User: Which surface does this antibody Fv cover on its target, a plasmid stabilization system protein from the Microgenomates group?

Target: MRITPSTQFDEDLENLSKKDNILLKRVIKTLSLLGENPRHPSLRLHKLIVEGVHSVSVTMKVRIIFRIRNNEAILLRIGNHDEVY

Starting design: VH: DVQLQESGPSLVKPSQTLSLTCSVTGDSISSNDWSWIRKFPGNRLEYMGYVSKDGSTGYNPSLKSRISITRDTSKNQYYLDLNSVTTEDTATYYCANRSRRYWGQGTLVTVSA VL: DIVLTQSPATLSVTPGNSVSLSCRASQSVESYLHWYQQKSHESPRLLIKFVPLQISGIPSRFSGSGSGTDFTLSINSVETEDFGMYFCQQSPDDFDTFGGGTKLEIK

Folding the sequences together gives this model.
Amino acid sequence: MRITPSTQFDEDLENLSKKDNILLKRVIKTLSLLGENPRHPSLRLHKLIVEGVHSVSVTMKVRIIFRIRNNEAILLRIGNHDEVY
Amino acid sequence: DVQLQESGPSLVKPSQTLSLTCSVTGDSISSNDWSWIRKFPGNRLEYMGYVSKDGSTGYNPSLKSRISITRDTSKNQYYLDLNSVTTEDTATYYCANRSRRYWGQGTLVTVSA
Amino acid sequence: DIVLTQSPATLSVTPGNSVSLSCRASQSVESYLHWYQQKSHESPRLLIKFVPLQISGIPSRFSGSGSGTDFTLSINSVETEDFGMYFCQQSPDDFDTFGGGTKLEIK
């Protein structure tokens, strides 16, 4: 599955990963898994109420919100649970 | 469709303050972080600093004693002030958002007696 | 201070061939490395942010790889529009050191 970050995702990631290389490495790994196997159990994929919108876990607290269209994941947001829902 | 445009003098004398304005359209200055970057003759790029949406700043340590980045949310503009310039400050100056996806066209500033 | 060394300084290529541009950091920058393109008379254009994450709208022929100290920007099947300068940059917390650039030119 093709992975395409939005501008908002890029800004979220820069803010969230500043001086946190462990988180940045987990984001990169999570996105690699999402592209190769979106059903991988470690992703903890959830379908959200908004049609075509899903979330996956990066850590226990950090999730990525994305839209699926035409075998493409458009990354919308990343952040702590309360900040991205 | 965010657009940035630099304005200010193209010539500044040594020891003076270089002052530039970045005008932003298509986004509110108060909802984003904004930065200044310069390109020297010979194609070397230098990140100068930023102002955050909450008004806090971060500056390149090599410039910290000379640089100030400020903003005016009512004019939707942010500013660069670089004090005590020398000929080594001759460069093309760019404004850009902090994520560096949107850039101005650049303005050449020459520091010469 | 972190020094980013780009090599080669100039790379000549015939359109349709593939190339690799190197960026080496003097100490580990982990994945906090970014790549830019700057064509003549244009502003810099962000291609890759936090290697290997590609910016939306960038052609898929551009890809970034590496971590730590050794990084590569790859361009599969170079097109005539790809000629220009390429810069690497490390994360803002060490105040955004840029490499010296690689000029990609037509052979």

Model: It covers a largely helical face, from about T7 to L31, with both charged and hydrophobic patches. Numbering is sequential along each chain; binder residues carry VH or VL, and the rest are the target's. Every structure and outcome here comes from computational prediction, not from an assay.

User: VL S31 rests against L24. With S to V at position 31, is binding tightened or loosened?

Model: Loosened, by the look of the prediction. The variant has no reliable pose, so the cause is unclear.

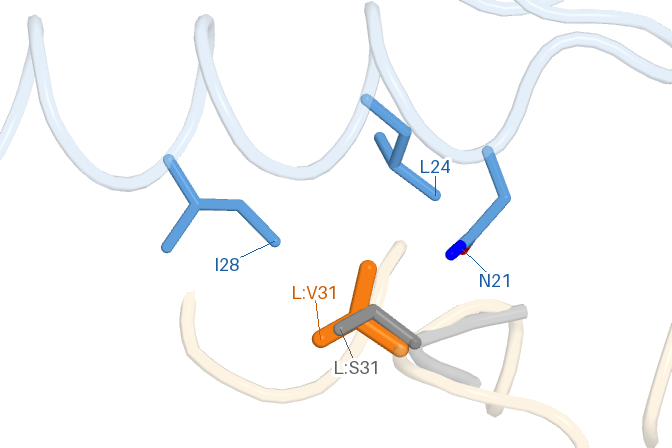
VL S to V at position 31, overlaid on the earlier pose near N21, L24 and I28, with old side chain gray, new orange and target blue. These views use one predicted model apiece and draw its polar contacts as dashes; the text counts only contacts that most of the models share.

User: VL Y32 hydrogen-bonds to the S17 and N21 backbones and touches L24; VL S91 has no steady contact. What happens with Y to H at position 32 and S to R at position 91?

Model: Predicted binding decreases. Again the pose is uncertain, and neither replacement can be blamed alone.

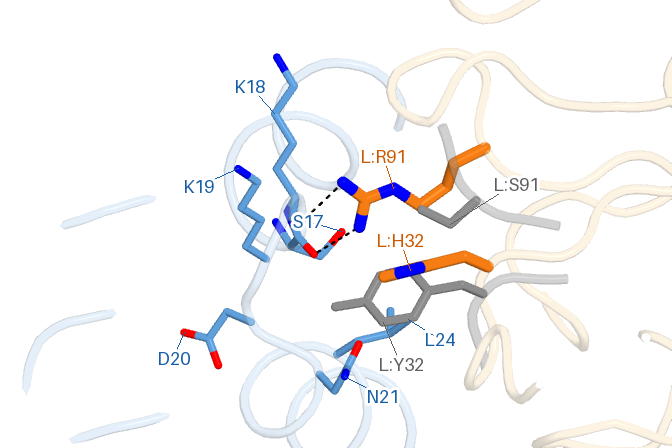
VL Y to H at position 32 and S to R at position 91, with S17, N21 and L24.

User: VL K49 forms a salt bridge with E14. What does K to Q at position 49 do, alongside VL Y to F at position 32?

Model: It weakens predicted binding, leaving no dependable pose. Losing a charge and a hydrogen-bonding hydroxyl could both matter.

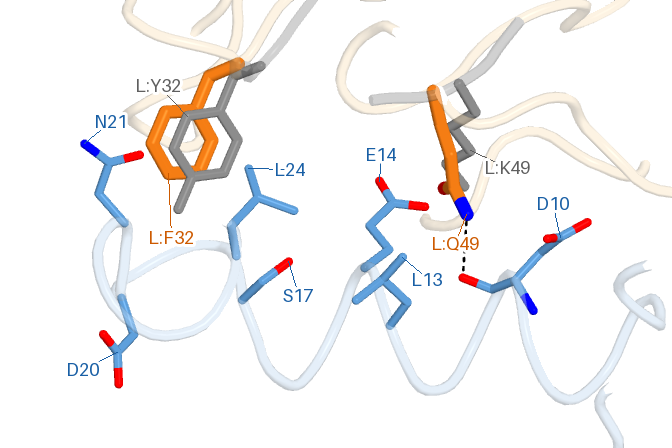
VL Y to F at position 32 and K to Q at position 49, with E14, S17 and N21.

User: VH N97 grazes E11. Does N to H at position 97, with VL Y to R at position 32, weaken or strengthen the grip?

Model: Strengthens it, in the model, making this the current lead. VH H97 still only grazes E11. VL R32 hydrogen-bonds to N21 and the S17 backbone and packs against L24, while VH R98 gains a salt bridge with E14. Like tyrosine, arginine offers a long reach and a hydrogen-bond donor, which may suit this spot.

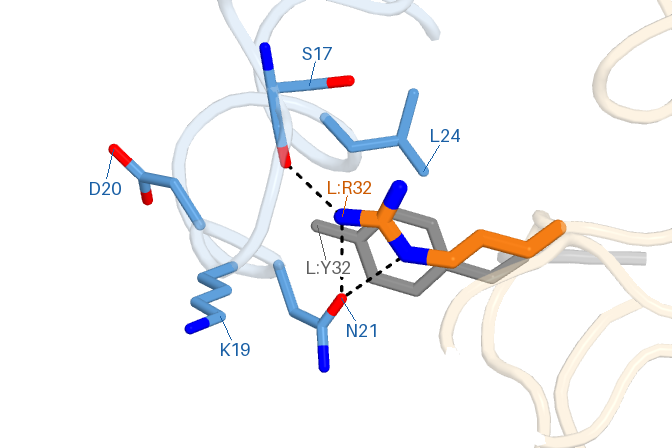
VL Y to R at position 32, with S17, N21 and L24.

User: VL S31 now brushes L24 and I28, and VL Q54 hydrogen-bonds to R2. Which binds more tightly, the current lead or a variant with S to V at position 31 and Q to V at position 54?

Model: Neither; the predictions look equivalent, so the lead stays. VL V31 packs against L24, while VL V54 only skims R2 through P5. Gains and losses may cancel.

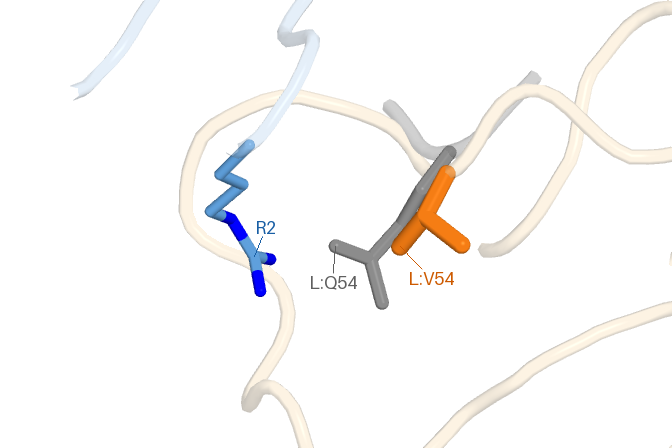
VL Q to V at position 54, with R2.

User: VH R100 pairs with E14, and VL D93 grazes K19. Do R to G at position 100 and D to T at position 93 tighten or loosen binding?

Model: Seemingly neither, as modelled, and both are dropped. Neither new residue makes steady contact, and VH R98 and VL K49 also lose E14. These salt bridges appear dispensable here.

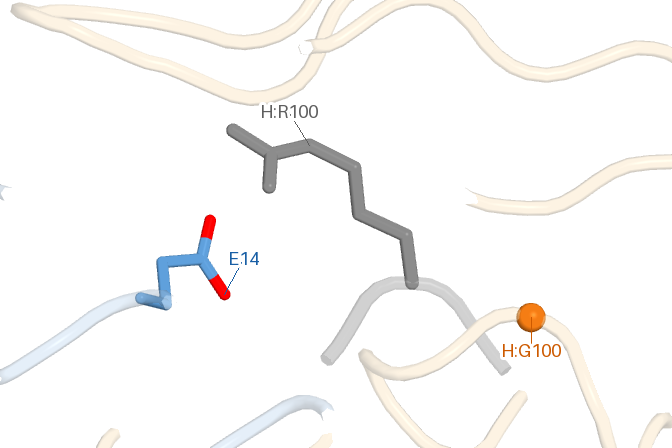
VH R to G at position 100, with E14.

User: VL F50 packs against L13, E14 and L24; VL S56 brushes T4 and P5. What happens with F to D at position 50 and S to G at position 56?

Model: Computed binding decreases. VL G56 makes a backbone hydrogen bond with P5, but VL D50 hardly reaches L24 and I28. A short, charged side chain probably suits this hydrophobic patch poorly.

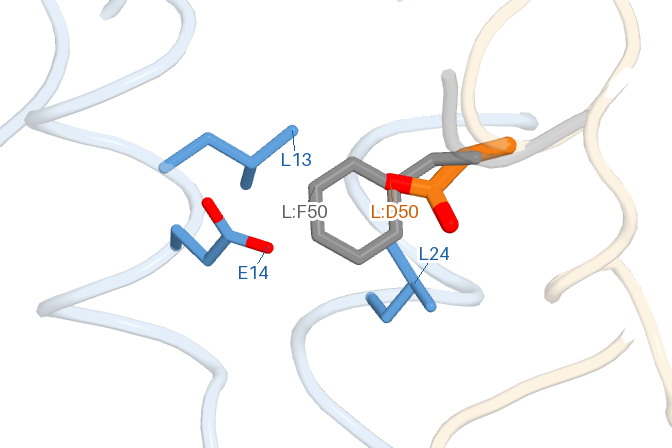
VL F to D at position 50, with L13, E14 and L24.

User: VH R98 pairs with E14, and VL L53 lies against I28 and L31. What do R to K at position 98 and L to Y at position 53 do?

Model: They weaken predicted binding. VL Y53 adds contacts with I3, P5 and the I28 backbone, but VH K98 loses the salt bridge. That loss or tyrosine's bulk could be responsible.

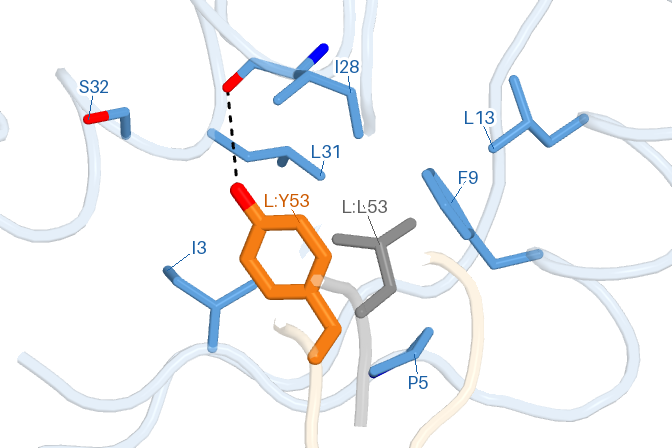
VL L to Y at position 53, with I3, P5, I28 and L31.

User: VL P52 only skims I28, and VL S91 has no steady partner. Do P to I at position 52 and S to R at position 91 weaken or strengthen the grip?

Model: They strengthen it greatly in the prediction, and this becomes the current lead. VL I52 packs against I28, L31 and S32, VL R91 pairs with E14, and VL L53 now reaches I3 and L75. Fuller hydrophobic packing and charge pairing could both contribute.

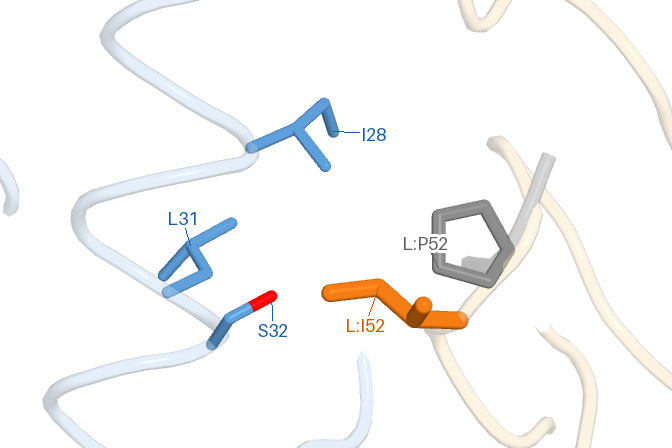
VL P to I at position 52, with I28, L31 and S32.

User: VL L53 sits among I3, P5, L31 and L75. Compare L to I at position 53 with the current lead: which binds more tightly?

Model: The current lead is predicted to. VL I53 keeps only P5 and L31, and neighbouring contacts slip. Branching nearer the backbone probably fits this pocket less well.

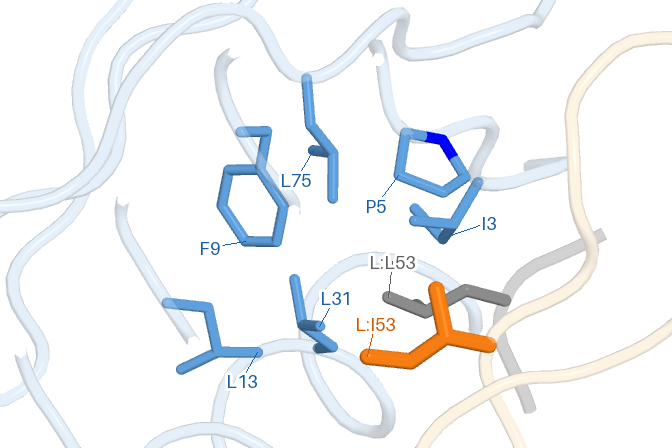
VL L to I at position 53, with I3, P5, L31 and L75.

User: VH S99 grazes T7, and VL F50 covers L13 and L24. With S to D at position 99 and F to S at position 50, is binding tightened or loosened?

Model: Much loosened, by the look of the model. VH D99 sits near the like-charged D10, VL S50 scarcely reaches I28, and salt bridges to E14 vanish. Repulsion and lost packing are both plausible causes.

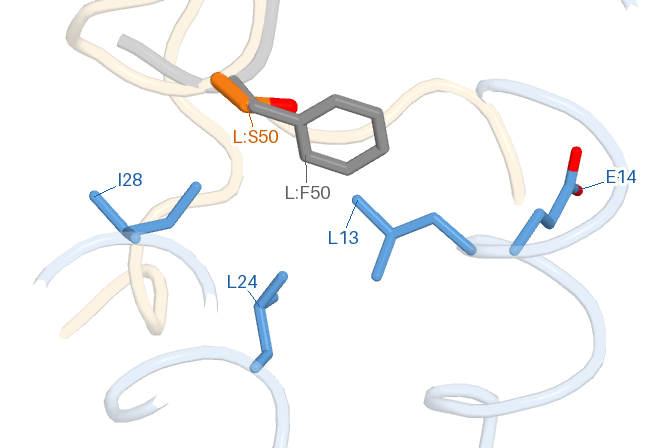
VL F to S at position 50, with L13, L24 and I28.

User: At those same sites, what happens with VH S to T at position 99 and VL F to L at position 50?

Model: Predicted binding stays put, and so does the lead. VH T99 has no steady contact, and VL K49 and VL R91 lose E14. VL L50 packs against L24 and I28, suggesting a ring is not essential.

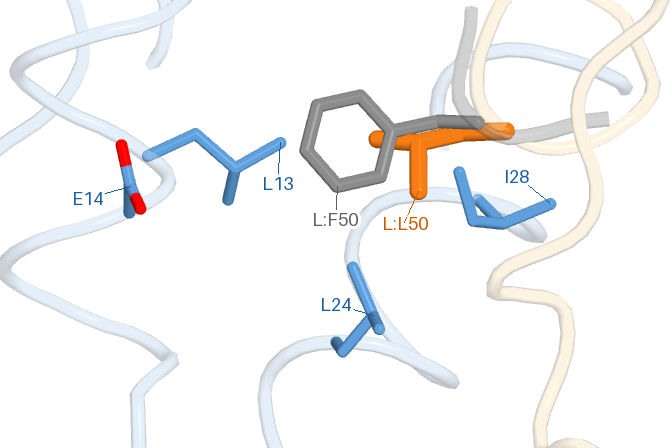
VL F to L at position 50, with L13, L24 and I28.

User: VL E30 touches N21. VL Q54 hydrogen-bonds to R2 and, through its backbone, to I3 and T4. What do E to D at position 30 and Q to V at position 54 do?

Model: They strengthen predicted binding, and both carry forward. VL D30 adds a hydrogen bond to N21. VL V54 keeps its backbone bonds and packs against R2, which gains bonds to the VL P59 and VL F62 backbones. Valine may suit this strand-like pairing, though its effect is not isolated.

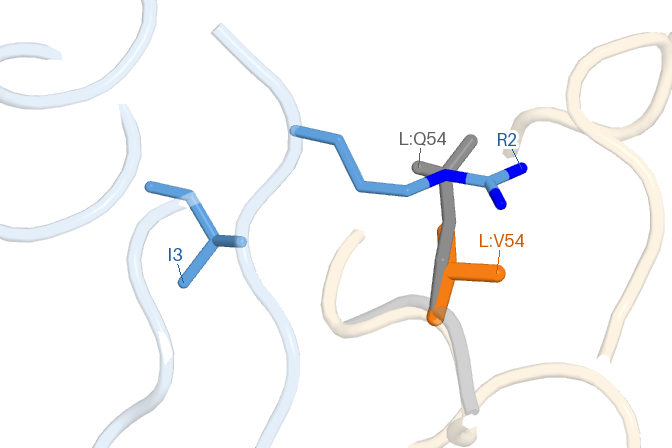
VL Q to V at position 54, with R2 and I3.

User: VL R32 contacts S17, N21 and L24; VL F50 contacts L13, L24 and I28. Do R to H at position 32 and F to W at position 50 weaken or strengthen the grip?

Model: They weaken it, as modelled. VL W50 adds contact with E14, but VL H32 loses the S17 backbone bond. Histidine may be too short there, or tryptophan too bulky.

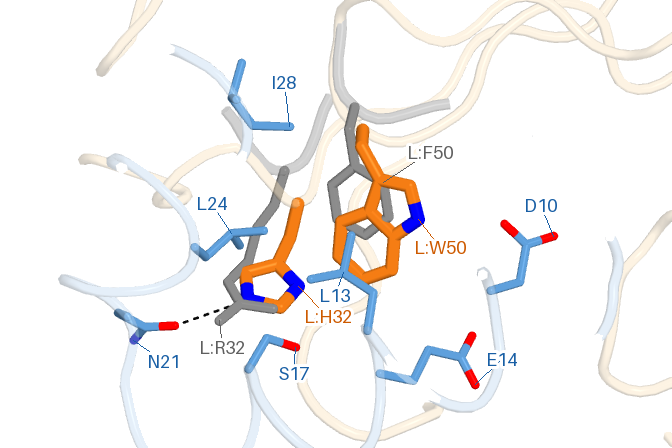
VL R to H at position 32 and F to W at position 50, with E14, S17, N21 and L24.

User: VL L53 fills its pocket, and VL S56 brushes T4. Which binds more tightly, the current lead or a variant with L to Y at position 53 and S to E at position 56?

Model: The current lead, by a wide predicted margin. VL E56 pairs with R69 and VL Y53 bonds to the I28 and S32 backbones, but VL I52 loses I28, L31 and S32. Tyrosine may crowd out its neighbour.

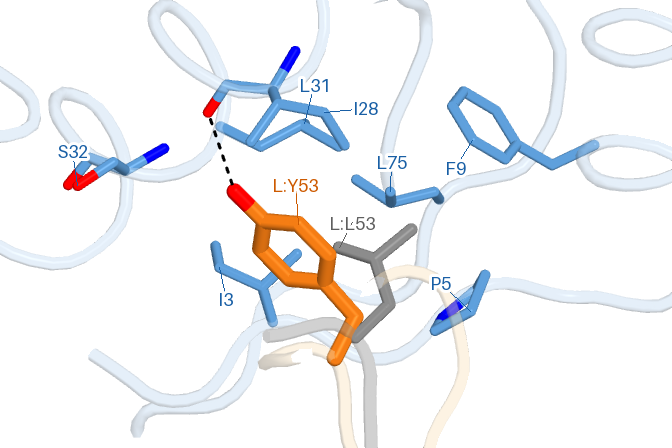
VL L to Y at position 53, with I3, P5, I28, L31 and S32.

User: VL F50 still touches L13, L24 and I28. With F to H at position 50 alone, is binding tightened or loosened?

Model: Tightened, according to the prediction, so it is kept. VL H50 retains L24 and I28 but loses L13. The contacts do not explain the gain.

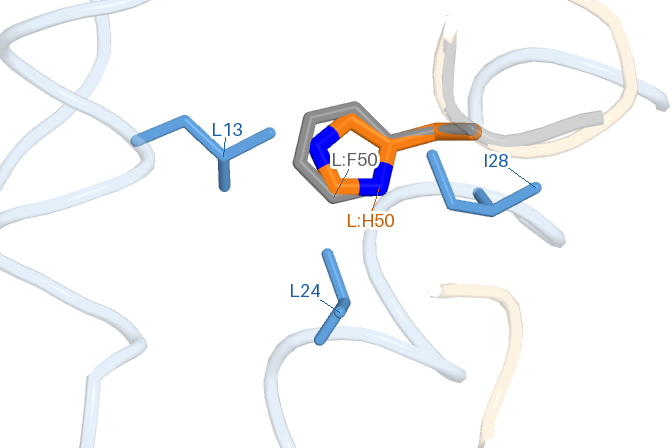
VL F to H at position 50, with L13, L24 and I28.

User: Which design is best overall?

Model: That last variant, predicted to bind far better than the start, with a confidently modelled interface.

Final design: VH: DVQLQESGPSLVKPSQTLSLTCSVTGDSISSNDWSWIRKFPGNRLEYMGYVSKDGSTGYNPSLKSRISITRDTSKNQYYLDLNSVTTEDTATYYCAHRSRRYWGQGTLVTVSA VL: DIVLTQSPATLSVTPGNSVSLSCRASQSVDSRLHWYQQKSHESPRLLIKHVILVISGIPSRFSGSGSGTDFTLSINSVETEDFGMYFCQQRPDDFDTFGGGTKLEIK

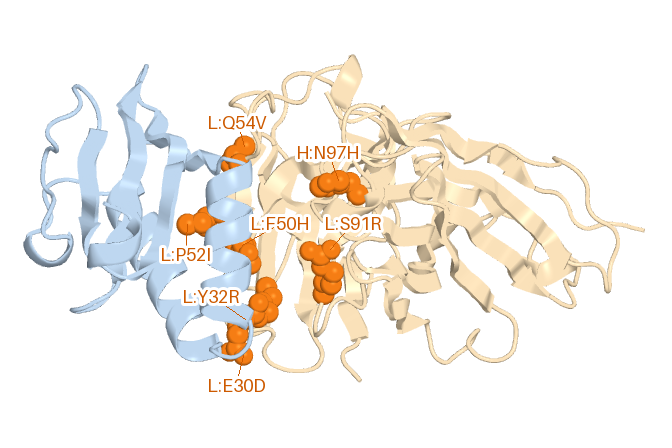
The final complex, target pale blue and binder pale orange, with changed side chains as orange spheres.

User: What does this target want from a binder?

Model: The predictions favor hydrophobic packing ringed by polar contacts. VL I52 covers I28, L31 and S32, and VL L53 fits among I3, P5, L31 and L75. VL position 50 takes a medium-sized side chain against L24 and I28, with histidine doing best.

Around these, they favor a long hydrogen-bond donor at VL position 32 for S17 and N21, aspartate at VL position 30 for N21 and K25, and backbone pairing at VL position 54 with I3 and T4. Positive charges at VH R98, VH R101 and VL K49 meet E14 and D10.

They disfavor isoleucine at VL position 53. Less certainly, since these came in pairs, avoid tyrosine there, aspartate, serine or tryptophan at VL position 50, histidine or phenylalanine at VL position 32, and an acid at VH position 99 beside D10.